Researcher: A phenylalanine on one of the target's helices sits in the middle of this site, with small residues such as alanine and serine around it. The target is a ribosomal protein S18 acetylase RimI-like enzyme from Brevibacteriaceae, possibly just one domain of it, and the design is a 92-residue minibinder.

Target sequence: MADGDISIVPLDEVDGQDLRDFLISAQSEFWDGKDLSEQHQPVWFRQFAHDGLIARRGSETVGYLLGSVPANGHAYIHLVATKSSARGSGIGRSLYGEFASKAEAEGATSIQATTVPDNASSIAFHSAMGYRAELVSDYAGPGQDRVLFELSLDSTD

Starting binder: SLRELRISLRKFFENLKSSEIGEKFLKEFEEEVEDLKGIDDELAEELKEAVKNKDIEAFVEAFIKLIELYLDEVLDFFFNSDEGIAVDPEFN

Predicted starting complex, target first:
Amino acid sequence: MADGDISIVPLDEVDGQDLRDFLISAQSEFWDGKDLSEQHQPVWFRQFAHDGLIARRGSETVGYLLGSVPANGHAYIHLVATKSSARGSGIGRSLYGEFASKAEAEGATSIQATTVPDNASSIAFHSAMGYRAELVSDYAGPGQDRVLFELSLDSTD
Amino acid sequence: SLRELRISLRKFFENLKSSEIGEKFLKEFEEEVEDLKGIDDELAEELKEAVKNKDIEAFVEAFIKLIELYLDEVLDFFFNSDEGIAVDPEFN
Repeated sequence: MADGDISIVPLDEVDGQDLRDFLISAQSEFWDGKDLSEQHQPVWFRQFAHDGLIARRGSETVGYLLGSVPANGHAYIHLVATKSSARGSGIGRSLYGEFASKAEAEGATSIQATTVPDNASSIAFHSAMGYRAELVSDYAGPGQDRVLFELSLDSTD
Repeated sequence: SLRELRISLRKFFENLKSSEIGEKFLKEFEEEVEDLKGIDDELAEELKEAVKNKDIEAFVEAFIKLIELYLDEVLDFFFNSDEGIAVDPEFN
């Protein structure tokens, strides 16, 4: 449930170039001033248009999720961010909840995401969302270990 | 389930502790725990002490308590993807 007037809308309802330009210009509010322009290339917004999500408070973009849901198998969360000035509003939970509902409805059996092993914030967040975490040696090549997060959507429960 | 989460976290942290990456994780986590001060100083001290003593059981129990009592704070303060996003080979 959205906190206050938070709404979650599909990424393809927003012009991808307009969104990219906004997010790059507002990087200090989303990524603590890091330059992530290479991670926000326009082709990725087209690639994630069907399954990606935007969080809004009124007309303000306060969060987003880039991810994909294949016809079967594992859904993936590629990139997710919330606006630092909007923290405390449950945006991350709302984005992940909406993505999980979409993945389940489209037949995905799990949701996966990865991070580097020293990203304690990501590990705490995904654990709180109920994902299990596994340290996988050489996941991205020799010496490139990753933490693989997975939430099962198969409800034998 | 909480039981499944506890088992998963214990296994994860046992594996992390035995790897060369574990010291870097603990250093980063101690910095995040400082943000908990002012919200729950007692829990912050429990987490710091478990990290200092390398006590996996105490750490897992305190970490689960953090999630159970302060879910919104964890989701809002510990949230933002890092630059370390990996490309999954099954990702189109």

Modeller: All structures and binding outcomes here are computer predictions, with no assay behind them. That phenylalanine is the target's Phe125. The binder lays its helices across the Ala120 to Met129 helix and trails its tail toward the target's Tyr76 and His78. Each variant is compared with the parent, the best design so far.

Researcher: What does I67V do, in the binder's fourth helix?

Modeller: It is expected to help. Ile67 lies against the target's Ser127 and Ala128, whereas valine, one carbon smaller, meets only Ala128. The binder resettles, its Phe78 reaching the target's Phe125 and its Val74 leaving Ala128. Less bulk may let the helices nest better. This variant becomes the parent.

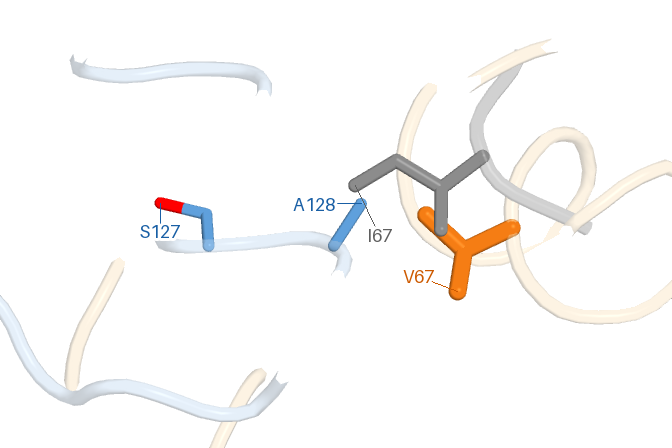
I67V beside the target's Ser127 and Ala128, with the old side chain gray, the new one orange and target residues blue. The close-ups each come from a single predicted structure, whose polar contacts are dashed; the description keeps to bonds found in a majority of the models.

Researcher: And F12H, in the first helix?

Modeller: Predicted affinity is far lower. Phe12 covers a largely nonpolar patch formed by the target's Ile123, Ala133, Glu134 and Val147. With histidine, the binder cannot be placed reliably. A smaller, more polar ring is probably a poor cover for that surface, so Phe12 stays.

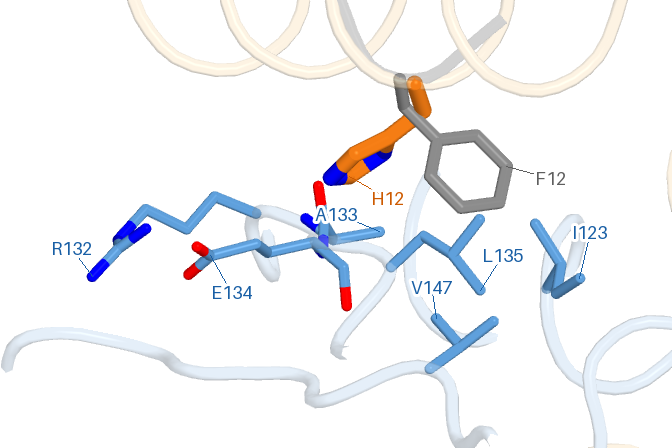
F12H laid onto the parent's pose, near the target's Ile123, Ala133, Glu134, Leu135 and Val147.

Researcher: What about E4Q, I21V, E32D and D72E together?

Modeller: They are predicted to destabilize the complex greatly, and no trustworthy arrangement emerges. In the parent, Glu4 is near the target's like-charged Asp157, Ile21 rests on its Pro117 and Asp145, Glu32 hydrogen-bonds to its Ser121, and Asp72 forms a salt bridge with its Arg93. Even conservative changes alter reach, which could spoil such pairings, but none can be singled out. The parent stands.

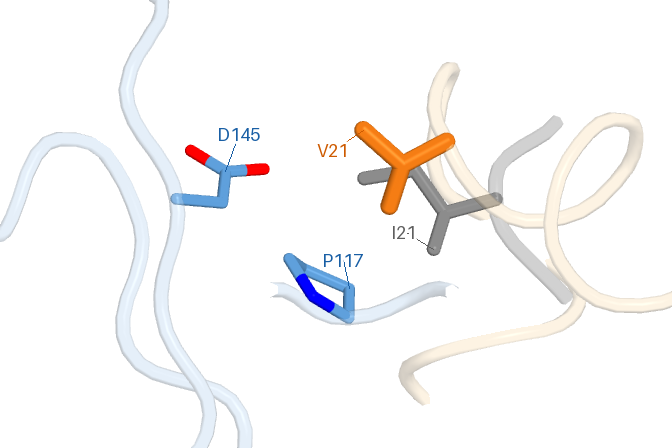
I21V with the target's Pro117 and Asp145.

Researcher: Suppose the fifth helix takes F78V and the tail takes A86M, D88S and F91K.

Modeller: That set is expected to hurt. Phe78 spans the target's Ser121, Ala124 and Phe125, while valine only grazes Arg87 in a repositioned complex. Position 86 trades the target's Leu79 for Trp44. Ser88 and Lys91 find no lasting partner, whereas Asp88 brushed the target's strands and Phe91 met its Ala140. Losing aromatic surface is a plausible cause, though the changes cannot be separated. None is kept.

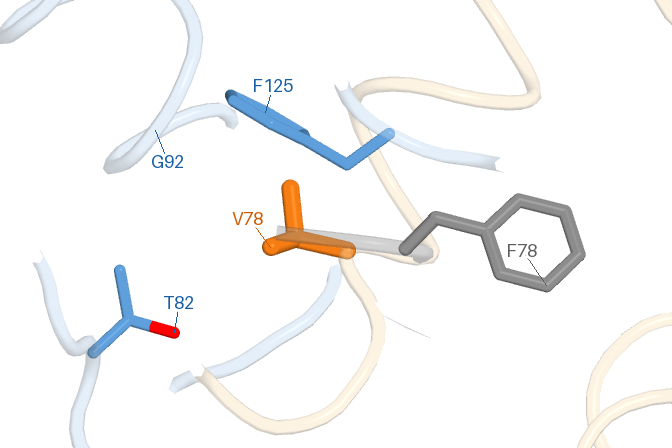
F78V, with the old binder laid onto the new pose, near the target's Thr82, Gly92 and Phe125.

Researcher: How does I21L fare, in the second helix?

Modeller: Predicted affinity is lower. Leucine touches the same target residues as isoleucine, Pro117 and Asp145, so the local contacts do not explain it. The binder does move, and its Phe78 parts from the target's Phe125, perhaps in response to the different branching. The parent keeps Ile21.

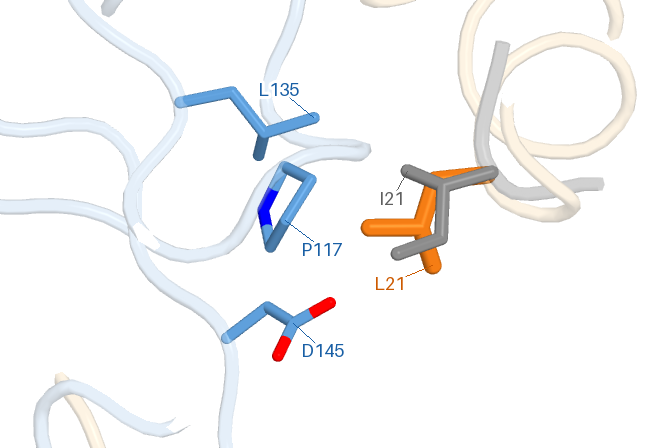
I21L among the target's Pro117, Leu135 and Asp145.

Researcher: Does the same swap matter in the tail, as I85L?

Modeller: Predicted affinity is essentially unchanged. Ile85 only skims the target around His78 to Val80 and Asn119, while leucine settles against Ser122 and Phe125. The binder's Asp88 also gains a hydrogen bond to the target's Thr114 and a salt bridge with Arg146. These additions bring no clear benefit, possibly because the tail is flexible, and the change is not adopted.

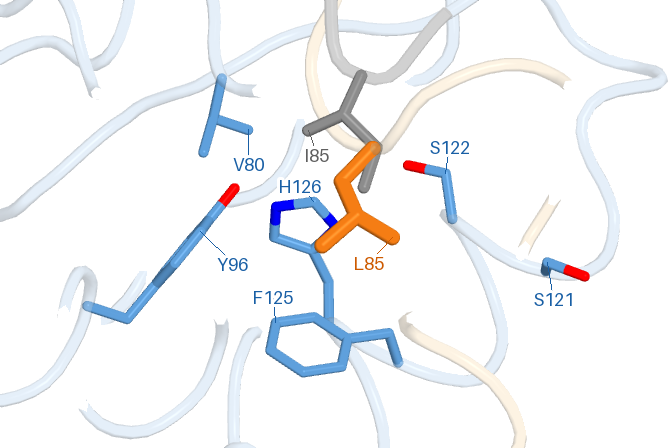
I85L near the target's Val80, Ser121, Ser122 and Phe125.

Researcher: What happens with D88N, further along the tail?

Modeller: It is expected to reduce affinity. Aspartate makes glancing contact with the target's Tyr76, His78 and Thr114, and the neutral asparagine lies more firmly against His78. Elsewhere, the binder's Val74 regains the target's Ala128, but Phe78 loses Phe125. That distant loss may outweigh the local gain. The parent is retained.

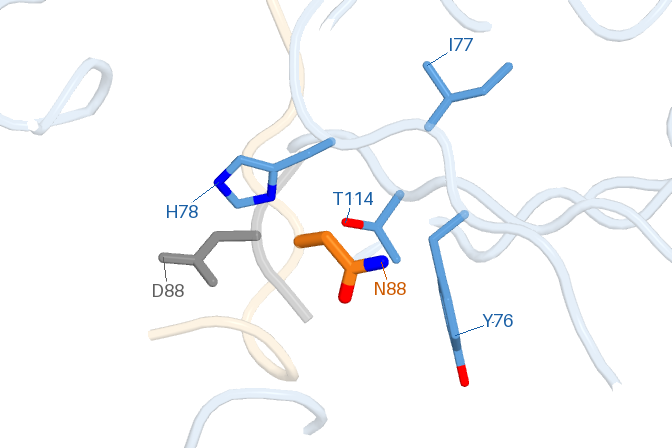
D88N beside the target's Tyr76, His78 and Thr114.

Researcher: And its neighbor, P89G?

Modeller: This change is predicted to destabilize the complex. Proline sits against the target's Tyr76, while glycine holds no consistent contact. The binder again gains the Val74 contact and loses the one between its Phe78 and the target's Phe125. Proline probably offers both a surface for the tyrosine ring and a stiffer backbone. It stays.

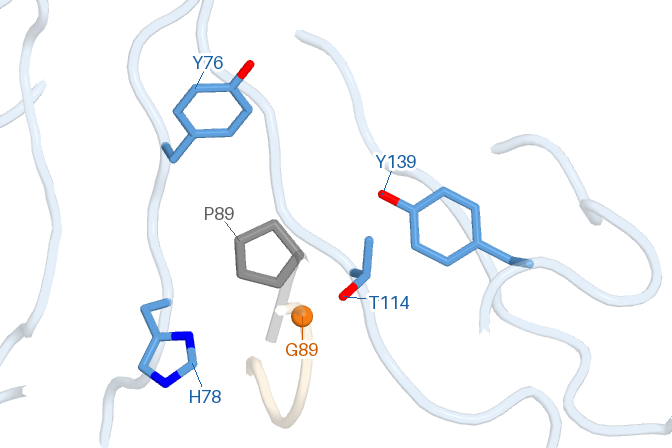
P89G near the target's Tyr76, His78, Thr114 and Tyr139.

Researcher: Back in the second helix, what does I21Y do?

Modeller: Tyrosine is expected to enhance affinity. It keeps isoleucine's contacts with the target's Pro117 and Asp145, extends to Leu135 and hydrogen-bonds to Asp145. A ring tipped with a hydroxyl seems suited to this mixed surface, offering reach and polarity that leucine lacks. The binder's Leu9 and Phe13 also meet the target's Ser127 and Ile123, respectively, although Glu20 comes near the like-charged Asp145. This is the new parent.

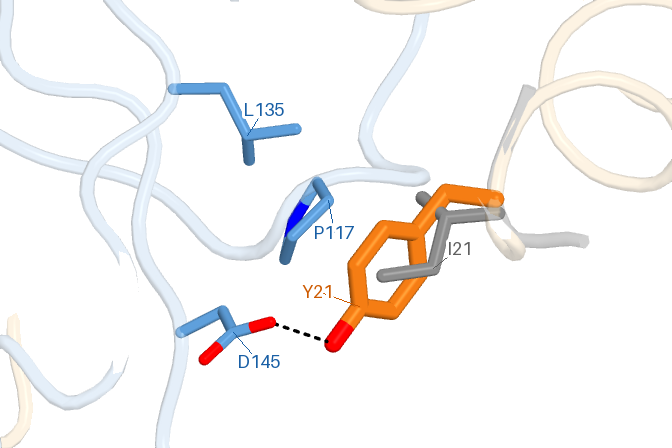
I21Y with the target's Pro117, Leu135 and Asp145.

Researcher: What of F12T, D76Y, F79K and D82R in one variant?

Modeller: They are expected to hurt badly, and the binder's placement becomes uncertain. Phe12 gives up its nonpolar patch, Asp76 normally hydrogen-bonds to the target's Gly90 backbone, and Asp82 is only loosely near its Asp32 and Lys34. Phe79 fills a pocket lined by the target's Val80, Ala81, Thr82, Gly92, Tyr96 and Phe125, where burying lysine would probably be costly. The blame cannot be apportioned, and all are dropped.

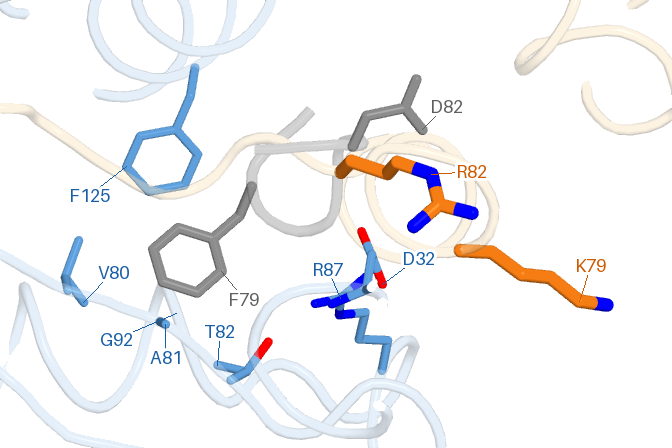
F79K and D82R laid onto the parent's pose, near the target's Asp32, Val80, Thr82, Arg87 and Phe125.

Researcher: And D76H alone, in the fifth helix?

Modeller: Predicted affinity is lower. Aspartate bonds to the backbone of the target's Gly90, whereas histidine bonds to the backbone of Gly88 and leans on that residue. The binder shifts, losing contacts made by its Leu9, Phe13 and Phe78. A compact carboxylate may fit this glycine-rich loop better than a ring does, so Asp76 remains.

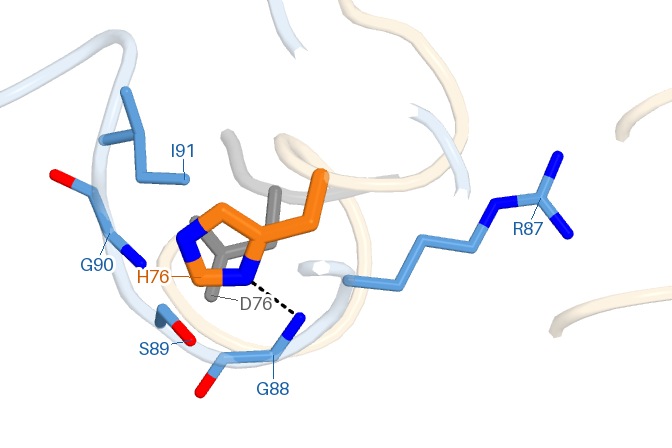
D76H along the target's loop from Arg87 to Ile91.

Researcher: How do F13Y, F29Y, F79H and A86Y work out?

Modeller: Together they are expected to reduce affinity sharply. Tyr13 and Tyr29 preserve the phenylalanines' contacts with the target's Ile123 and Ala120, while Tyr86 loses even alanine's faint hold. His79 retains only the target's Val80 and Phe125 from the pocket, and the binder moves. An underfilled pocket is a reasonable suspect, though unproven with other changes present. The parent carries on.

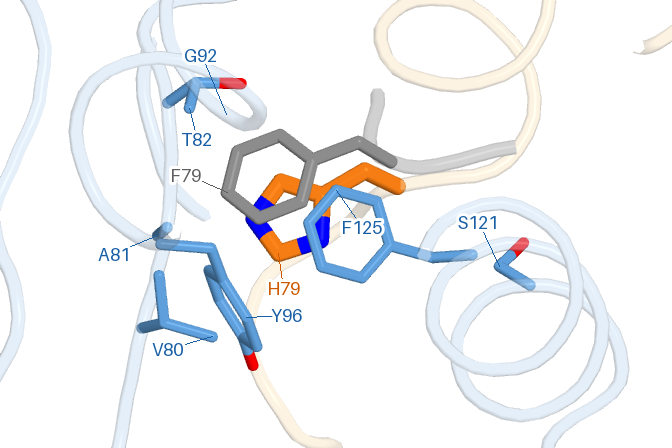
F79H among the target's Val80, Ala81, Thr82, Gly92, Tyr96 and Phe125.

Researcher: What does F78I do by itself?

Modeller: It is expected to hurt. Isoleucine still touches the target's Phe125 but exchanges Ser121 and Ala124 for Val80. As the binder resettles, its Glu32 loses the hydrogen bond to the target's Ser121, and its Leu75 leaves Arg93. Taken with the valine variant, this suggests that a flat ring seats better here than a branched side chain. Phe78 is kept.

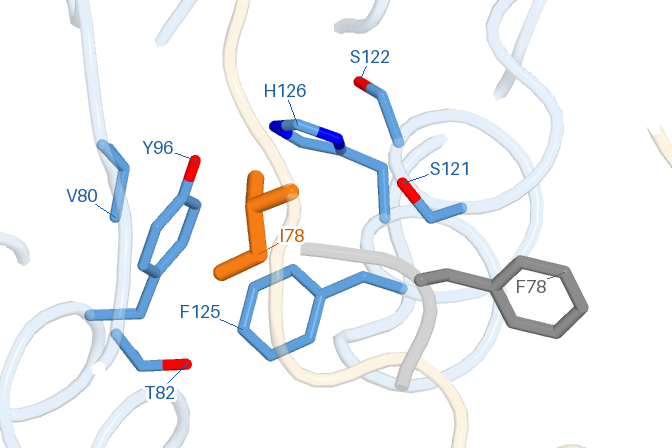
F78I, with the old binder laid onto the new pose, near the target's Val80, Ser121 and Phe125.

Researcher: And D72F, earlier in that helix?

Modeller: Predicted affinity is much lower. Aspartate's salt bridge with the target's Arg93 gives way to a fleeting touch from phenylalanine. The binder shifts, and its Phe63, Ser81 and Phe91 each lose a contact. The charge pair probably helps position this helix. Length may matter too, although the earlier glutamate was never tried alone. The parent keeps Asp72.

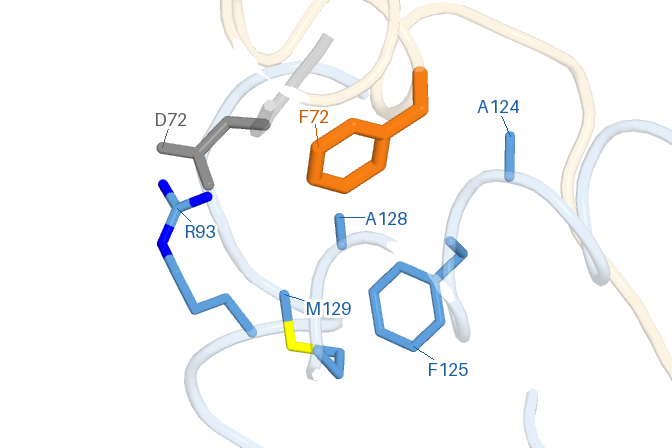
D72F, with the old binder laid onto the new pose, near the target's Arg93, Phe125, Ala128 and Met129.

Researcher: What about combining F79W, D82S, I85R and D88N?

Modeller: The combination is predicted to stabilize the complex. Trp79 occupies much the same pocket as phenylalanine, giving up the target's Ala81 but adding a hydrogen bond to Thr82. Ser82 has no regular partner, removing an acid from near the target's Asp32. Arg85 leaves isoleucine's contact with the target's Leu79 and hovers by Asp32, Val80 and Ala81. Asn88 loses aspartate's hydrogen bonds to the target's Tyr76 and His78.

Tryptophan is an appealing explanation, but no variant isolates it, and D88N alone was expected to hurt an earlier parent. All four changes go into the new parent.

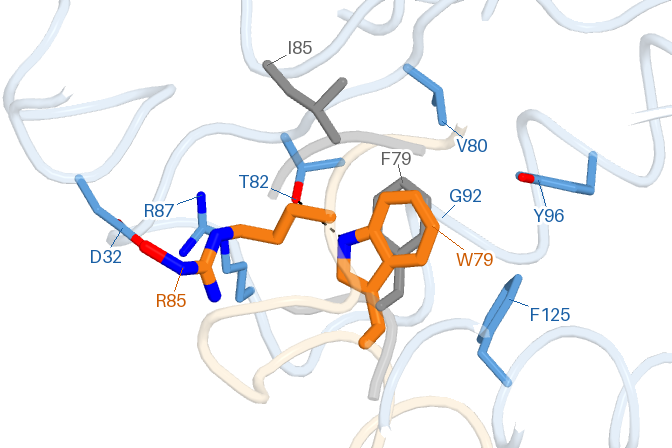
F79W and I85R with the target's Asp32, Val80, Thr82, Tyr96 and Phe125.

Researcher: What follows from R85S in the tail?

Modeller: Serine is expected to reduce affinity. Arginine's light contacts with the target's Asp32, Val80 and Ala81 become equally light ones with Val80, Thr115 and Ser122. The binder shifts, and its Leu5, Leu9 and Phe63 lose contacts while Leu71 gains one. Attraction to the target's Asp32 might favor arginine, but such faint contacts explain little. Arg85 stays.

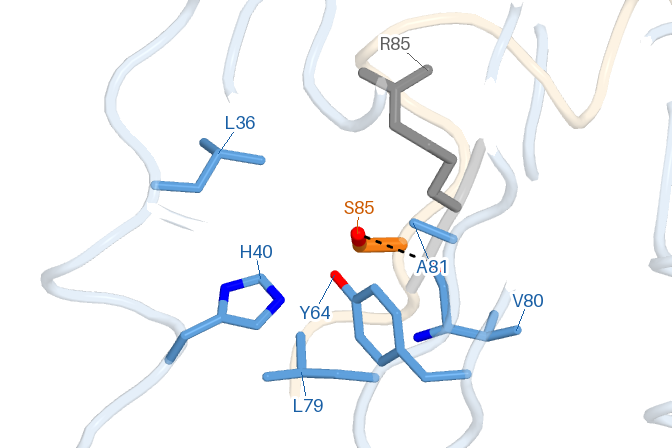
R85S, with the old binder laid onto the new pose, near the target's Leu36, Leu79, Val80 and Ala81.

Researcher: Which design comes out best overall?

Modeller: The one carrying I21Y, I67V, F79W, D82S, I85R and D88N. Its predicted affinity is far higher than the starting binder's, and its interface is modelled with confidence.

Final binder: SLRELRISLRKFFENLKSSEYGEKFLKEFEEEVEDLKGIDDELAEELKEAVKNKDIEAFVEAFIKLVELYLDEVLDFFWNSSEGRAVNPEFN

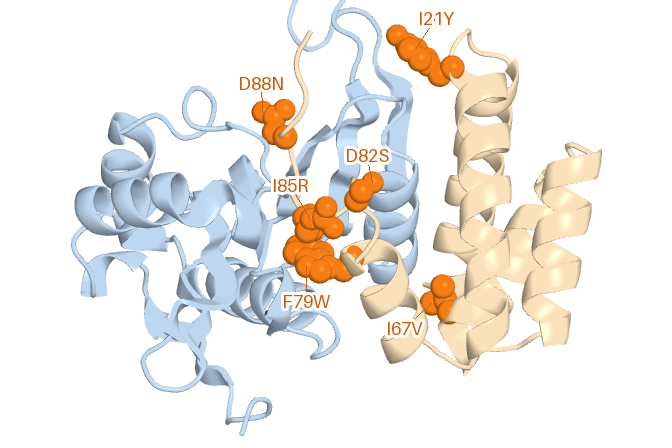
The whole final complex, with the target pale blue, the binder pale orange and side chains that differ from the start as orange spheres.

Researcher: So what does this target want from a binder?

Modeller: The predictions favor aromatic anchors around the target's Phe125 helix. On the binder, these are Phe12 over the Ile123 patch, Phe78 against Ala124 and Phe125, and a large ring at 79 in the pocket by Tyr96, with tryptophan supported only as part of a group. They also favor a compact Val67 opposite the target's Ala128 and a Tyr21 that hydrogen-bonds to its Asp145.

At the rim, they favor binder Asp72 facing the target's Arg93 and Asp76 at the Gly90 backbone. The tail is less clear-cut, but Pro89 is preferred to glycine and Arg85 to serine. The predictions argue against making the anchors smaller, replacing those aspartates with rings, or assuming that an extra local contact helps when the rest of the interface may move in response.